User: What is the target, and where does the binder sit on it?

Model: The target is UPF0738 protein AC625_05880, from Bacillaceae. Its site combines strands, helices and nearby loops, with both hydrophobic and charged side chains.

User: Here are the target and an 86-residue minibinder.

Target: MREKIHIVEAVIETGNLVLIPDKEVEIAKLIPKEQVIVDSDNASFIYLVEDVESYTYIFLPEAIWASLKQAMEERLPVILKSGDKKLELPGLYEELTYLIDNIEGNGNYGEGFVAKVEQMFIS

Starting design: GRRISNRKKSVKIFDEKLVKRLLNRLKMLAKLGDEKNFINEVEKALDGTEKNPKLQKEFISKATEIVKGAPEELRIEFFEVIEEVL

The predicted pose of the binder on its target:
């Protein structure tokens, strides 16, 4: 079973998008994979990191998409923060741009999810 | 009676760079066992390479190699999808 980290708050601080996880995270063990996948059933995007020899899922739920969109437009670094430790999550915007294009108008992802993505990311 | 997809026909053209990016993603999706995302992205690429038969054939060949190590259910669904273009 893959470890899951849910982002509960995203704030723009000092030119960074800072992601606050739902639990304490041992950041030193995580290797960012620069890959994002869709979780349409839960209206979420998932950033992949590697922990030892398995993936850990960082869920980016709809609740934080407004801050994510703003940071994407400003090209701000994305930082996962746990306590006083920080980890940059590179490649997130490139993956989101690719996925948003795949989702636009694509009923295979479910009409409700598509509408949410279009409303937030496609004006 | 072919498989019917509920996707909007894509106007985005997949060039060699996008196909390479997608193939790397398909390797990751197969390793994760994420059949839904795998099939959705394959269908998008088939639409996006429709006007480039050489690139589409290359994509299908390489994606076929990727699914050889995938669970049977993903392999069956993959071949149903590409059968629509063969």
């Amino acid at each position: 079973m893959r470890e899951k980290i849910h982002i509960v708050e995203a704030v723009i601080e000092t030119g960074n998008l800072v992601l606050i996880p739902d639990k304490e995270v041992e950041i030193a063990k995580l290797i960012p994979k620069e890959q994002v996948i869709v979780d349409s059933d839960n209206a979420s995007f998932i950033y992949l990191v590697e922990d030892v020899e398995s993936y850990t899922y960082i869920f980016l739920p709809e609740a934080i998409w407004a801050s994510l969109k703003q940071a994407m437009e400003e090209r701000l670094p994305v930082i996962l923060k746990s306590g006083d430790k920080k980890l940059e999550l590179p490649g997130l915007y490139e993956e989101l741009t690719y996925l948003i294009d795949n989702i636009e108008g694509n009923g295979n992802y479910g009409e409700g999810f598509v509408a949410k993505v279009e409303q937030m990311f496609i004006s | 009676g072919r498989r019917i997809s509920n996707r909007k026909k894509s106007v985005k053209i997949f060039d060699e760079k996008l196909v390479k990016r997608l193939l790397n993603r398909l390797k990751m999706l197969a390793k994760l066992g994420d059949e839904k995302n795998f099939i959705n992205e394959v269908e998008k690429a088939l639409d996006g390479t429709e006007k480039n038969p050489k690139l589409q054939k290359e994509f299908i060949s390489k994606a076929t190699e990727i699914v050889k190590g995938a669970p049977e259910e993903l392999r069956i669904e993959f071949f149903e999808v590409i059968e629509e273009v063969l």

How are the variants judged?

Model: Each is compared with the working design, meaning the best so far. All structures and binding outcomes here come from computation, not experiment.

User: Is the binder's L32->I variant a predicted upgrade or downgrade for binding?

Model: Neither; it is a sideways move in the predictions. L32, on the binder's first helix, rests against target R2, Y55 and Y57. Isoleucine loses Y57 but keeps the other packing and the backbone hydrogen bond to R2, which apparently suffices. Leucine stays.

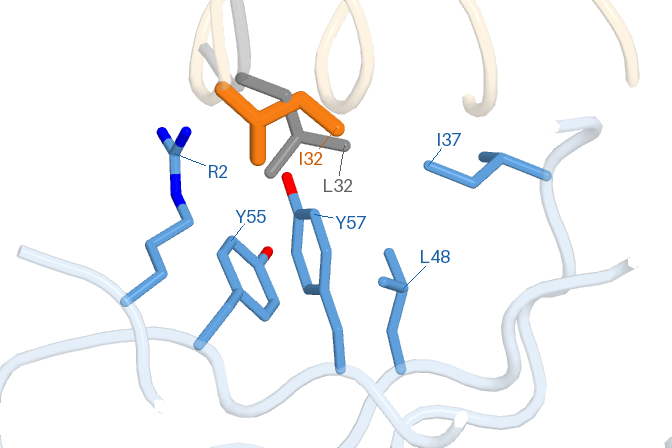
L32->I beside target R2, Y55 and Y57, with the old side chain gray, the new one orange and target residues blue. Throughout, dashed lines are the polar contacts of just the one model drawn; the text goes by what most predictions agree on, which may be fewer bonds.

User: True or false: L32->Y is predicted to bind less tightly than the working design.

Model: True, predicted binding is far weaker. The variant has no reliable placement on the target, so its contacts are unknown. The ring may be too bulky for the space leucine fills.

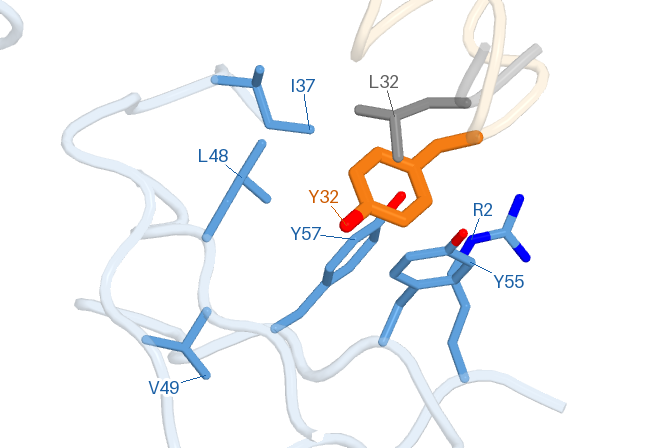
L32->Y with target R2, I37, L48, Y55 and Y57.

User: Is E41->D expected to increase affinity?

Model: No, little change is expected. E41, on the binder's second helix, hydrogen-bonds to target Y98. The shorter aspartate keeps that bond and also lies against Y98, so either acid seems to serve. Glutamate stays.

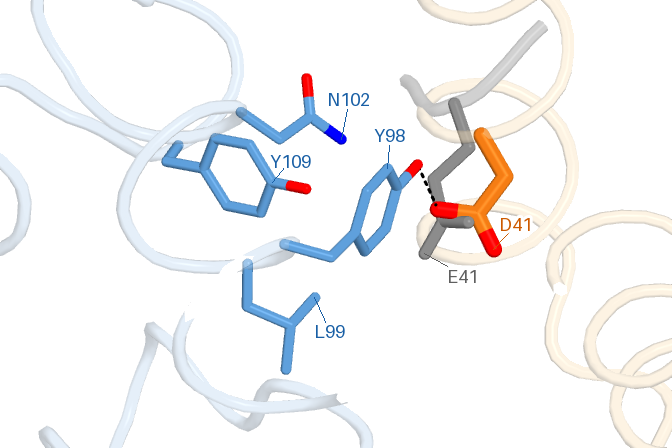
E41->D with target Y98, L99, N102 and Y109.

User: Suppose someone swaps in M28->S. Would that be an upgrade?

Model: No, a predicted downgrade. M28, on the binder's first helix, covers target Q35, I37 and L48. Serine hydrogen-bonds to target Q35 and Y55 but gives up I37 and L48. The polar contacts probably cannot repay that lost hydrophobic packing.

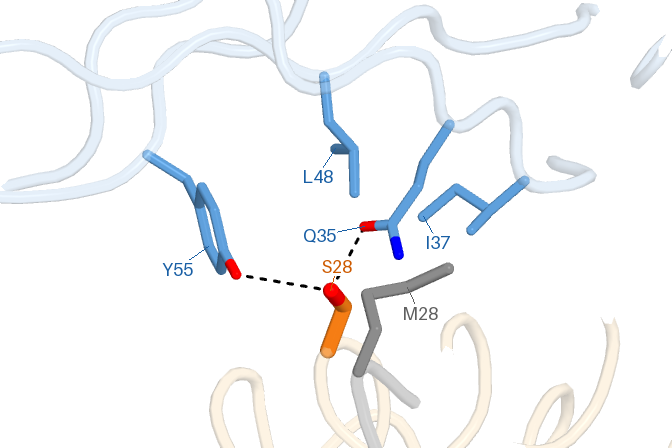
M28->S with target Q35, I37, L48 and Y55.

User: Does L32->V hurt binding?

Model: Yes, it hurts modelled binding. Valine keeps the backbone bond to target R2, but of leucine's packing partners only Y55 remains. Since isoleucine is tolerated, the likely problem is valine's shorter reach.

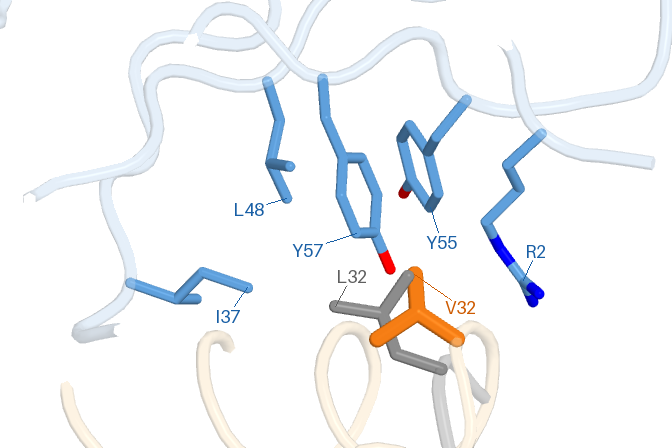
L32->V with target R2, Y55 and Y57.

User: In which direction does K44->F push binding?

Model: Upward, in the predictions. On the binder's second helix, lysine leans only on target N102. Phenylalanine extends that packing to target Y98 and D101, and binder E41 also settles against Y98. A broad ring plausibly covers this helical surface better than a flexible, charged chain. F44 joins the working design.

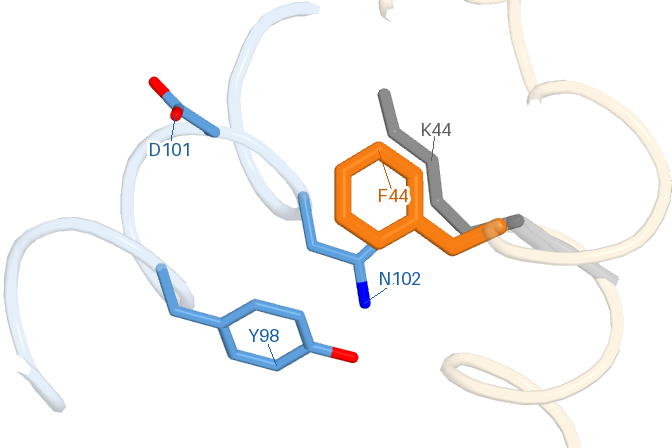
K44->F with target Y98, D101 and N102.

User: Is R25->I an upgrade or a downgrade?

Model: A large predicted downgrade. From the binder's first helix, R25 hydrogen-bonds to the backbone of target V36, forms a salt bridge with E95 and lies against Y98. Isoleucine has neither the charge nor the hydrogen-bond donors to link strand and helix this way, which may explain why no dependable complex emerges.

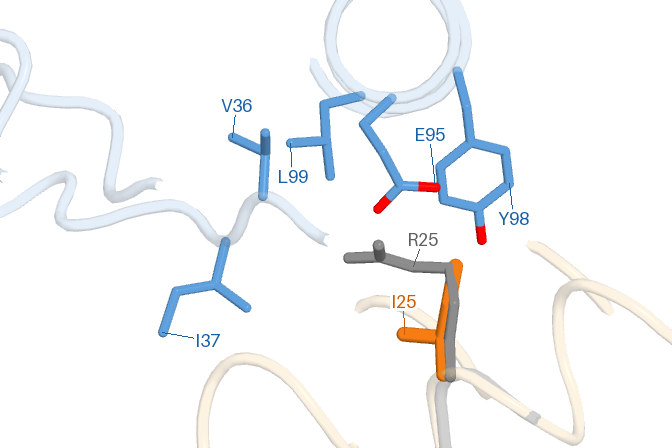
R25->I, overlaid on the earlier design's pose, with target V36, E95 and Y98.

User: True or false: L22->A + N24->R is predicted to bind less tightly than the working design.

Model: False; it is predicted to bind far more tightly. Before and after, these first-helix positions only graze the target, 22 at Y98 and 24 at Q35. Elsewhere, binder N6 and N40 gain backbone hydrogen bonds to target N108 and N102 respectively, while binder K36 loses its salt bridge to target D41. The swapped residues' contacts do not explain the gain, and neither swap can be credited alone. Both are carried forward.

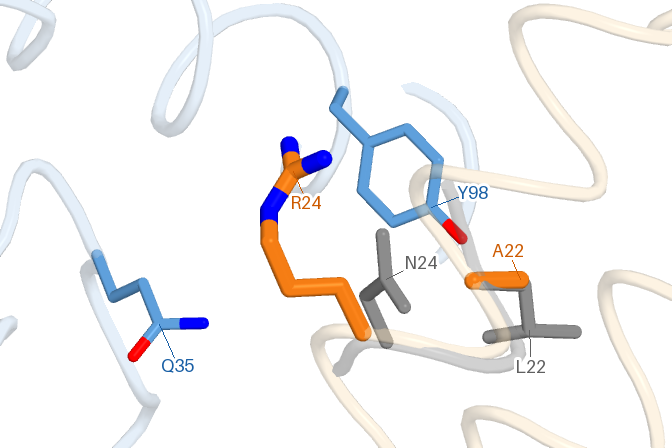
L22->A + N24->R with target Q35 and Y98.

User: Is R3->L + R25->W expected to increase affinity?

Model: No, a large decrease is expected. Binder R3, in a loop, merely brushes target N108, whereas R25 bonds to target V36 and E95. The variant cannot be placed with confidence. Losing R25 is the likelier cause, given the isoleucine result, though the swaps are not separated.

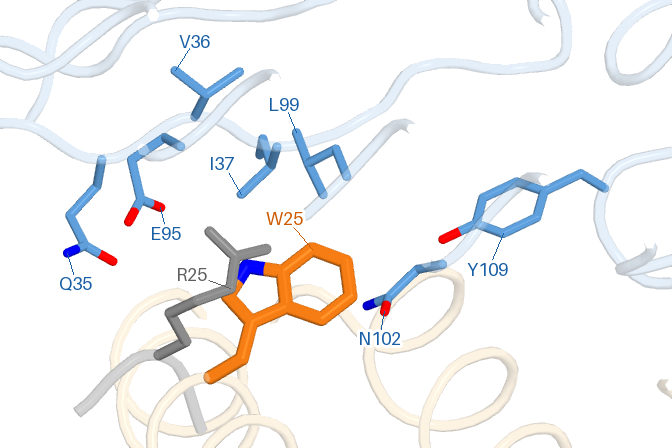
R25->W with target V36, I37, E95 and L99.

User: Suppose K36->L goes in. Would binding improve?

Model: No, the prediction is more of a wash. K36, on the binder's second helix, hydrogen-bonds to target S40, while leucine only skims S40, N108 and Y109. Binder R24 gains bonds to target E34 and Q35, so the lysine's bond may be dispensable or compensated. Lysine stays.

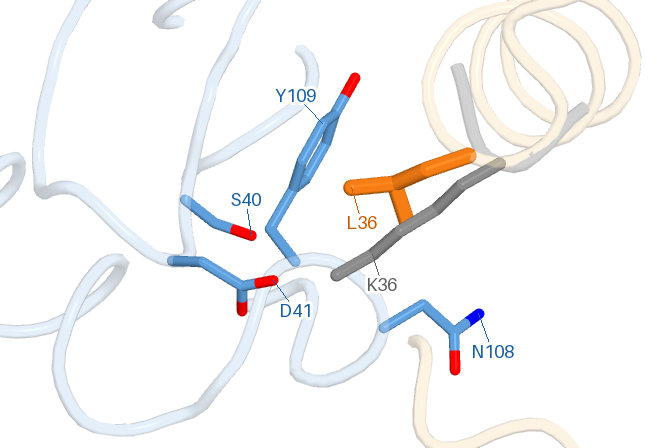
K36->L with target S40, D41, N108 and Y109.

User: Does R21->K + A22->M hurt binding?

Model: Yes, computed binding suffers. On the first helix, lysine preserves arginine's salt bridge to target E95 and its contact with Y98, and methionine meets Y98 more fully than alanine. However, binder F14 leaves Y98, and the backbone bonds from binder N6 and N40 to target N108 and N102 disappear. Crowding near Y98 is possible, but either swap could be responsible.

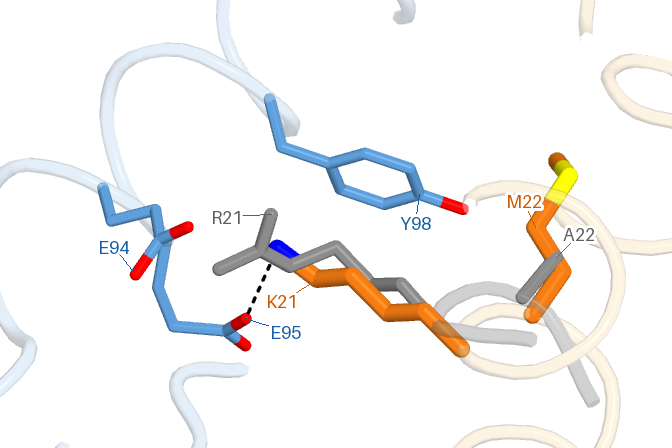
R21->K + A22->M with target E94, E95 and Y98.

User: Which way does R25->L + L32->D push binding?

Model: Sharply downward, by prediction, with no trustworthy bound arrangement. Leucine cannot reproduce arginine's bonds to target V36 and E95, and aspartate puts a charge where binder L32 meets target Y55 and Y57. Both plausibly contribute.

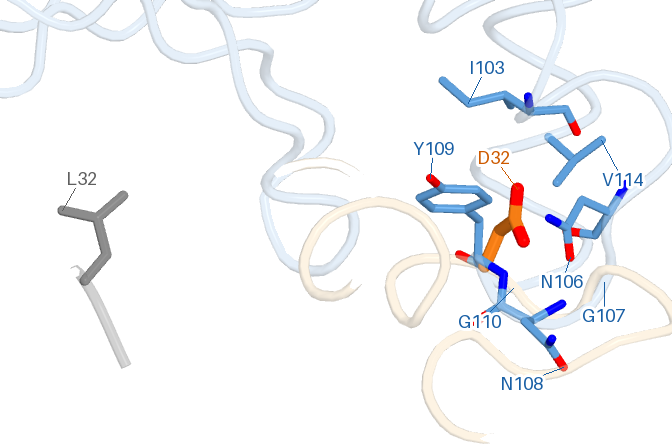
L32->D, overlaid on the earlier design's pose, with target I103, N106, N108 and Y109.

User: Is N6->D + S10->A an upgrade or a downgrade?

Model: Neither; predicted binding is about level. In the binder's loop, N6 makes backbone hydrogen bonds with target G107 and N108, whereas aspartate just grazes G105 and G107. Alanine drops serine's faint contact with target D101. New packing by binder K9 on target E104 and binder K12 on target D101 may compensate. Neither swap is kept.

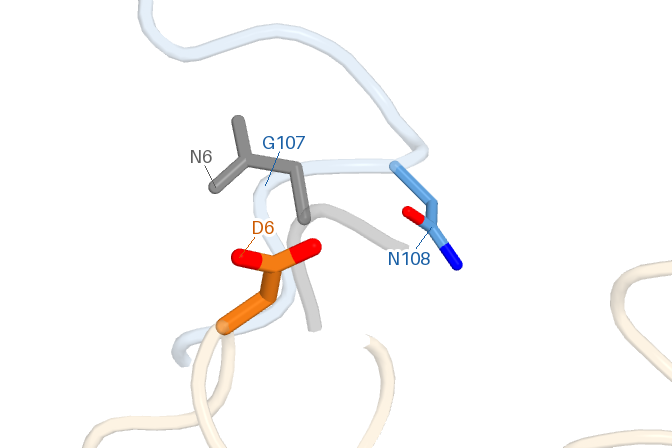
N6->D with target G107 and N108.

User: True or false: N37->D weakens predicted binding.

Model: True, and the predicted loss is large. N37, on the binder's second helix, hydrogen-bonds to the backbone of target V38. Aspartate bonds to target S40 instead and sits near the negatively charged D39, while binder K12 loses its salt bridge to target D101. Charge repulsion and the loss of the amide's hydrogen-bond donor are likely causes.

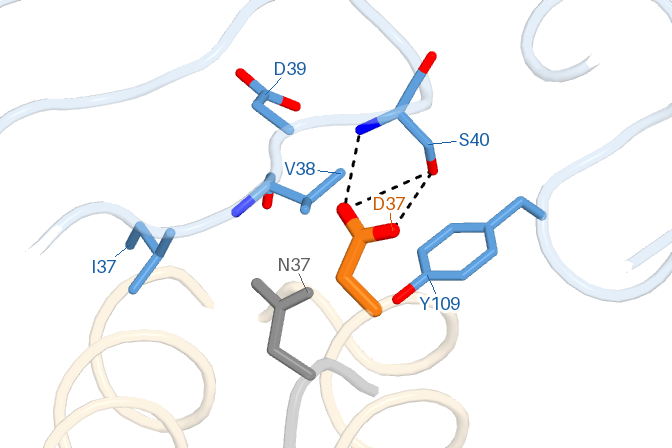
N37->D with target V38, D39 and S40.

User: Is R25->Y + M28->R expected to raise affinity?

Model: No, a steep fall is expected. Tyrosine lies against target I37, Y98 and L99 and bonds to the V38 backbone. The new binder R28 keeps methionine's packing partners and takes over R25's bonds to target V36 and E95. Yet binder S5 and N6 lose contacts with target N108 and G107, suggesting that supplying the arginine from another position disturbs the wider fit.

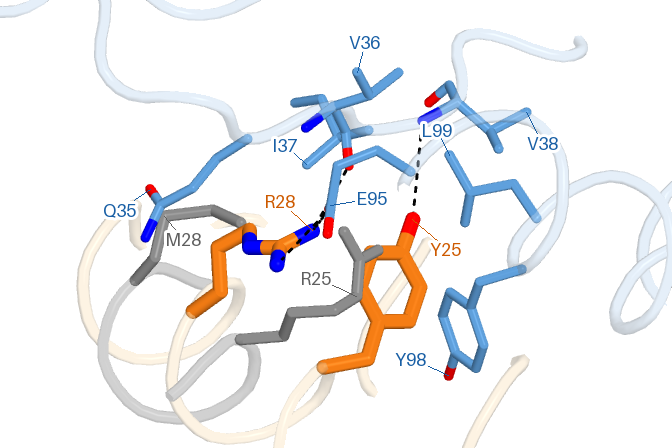
R25->Y + M28->R with target V36, I37, V38, E95 and Y98.

User: Suppose someone makes L18->W + F44->R. Would that be an upgrade?

Model: No, a modelled downgrade. On the first helix, tryptophan touches target Y98 as leucine does. Arginine at binder position 44 keeps target N102 and forms a salt bridge with D101, but gives up Y98. That fits a preference for a ring over either lysine or arginine here, although tryptophan's bulk may also matter.

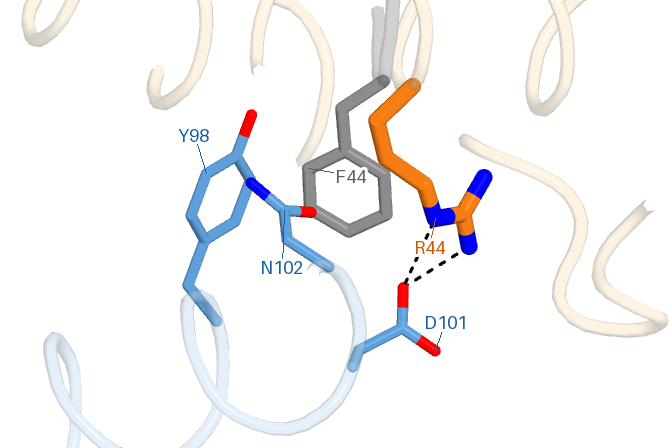
F44->R with target Y98, D101 and N102.

User: Which design comes out best overall?

Model: The one carrying L22->A + N24->R + K44->F. Its interface is confidently modelled, and it is predicted to bind far better than the start.

Final design: GRRISNRKKSVKIFDEKLVKRALRRLKMLAKLGDEKNFINEVEFALDGTEKNPKLQKEFISKATEIVKGAPEELRIEFFEVIEEVL

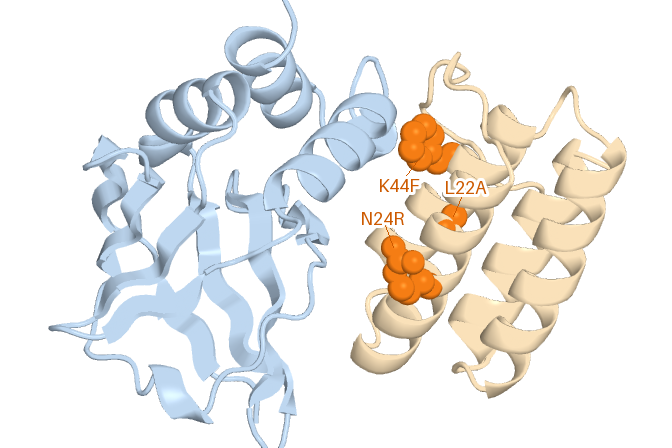
The final complex, with the target pale blue, the binder pale orange and the side chains changed by L22->A + N24->R + K44->F as orange spheres.

User: So what does this target want from a binder?

Model: On the binder's first helix, the predictions favor arginine at 25, linking target V36, E95 and Y98. They favor hydrophobic cover for the target's strands, from methionine at 28 and leucine or isoleucine at 32. A22 and R24 are favored as a pair, for unclear reasons. On the second helix, they favor a neutral amide at 37 facing the target's V38 backbone, and phenylalanine at 44 against target Y98, D101 and N102. Binder positions 6, 10, 36 and 41 tolerate the swaps tried.

The predictions argue against replacing or relocating binder R25, shrinking 28 to serine, putting something as short as valine or as bulky as tyrosine at 32, and placing a negative charge at 37, beside target D39.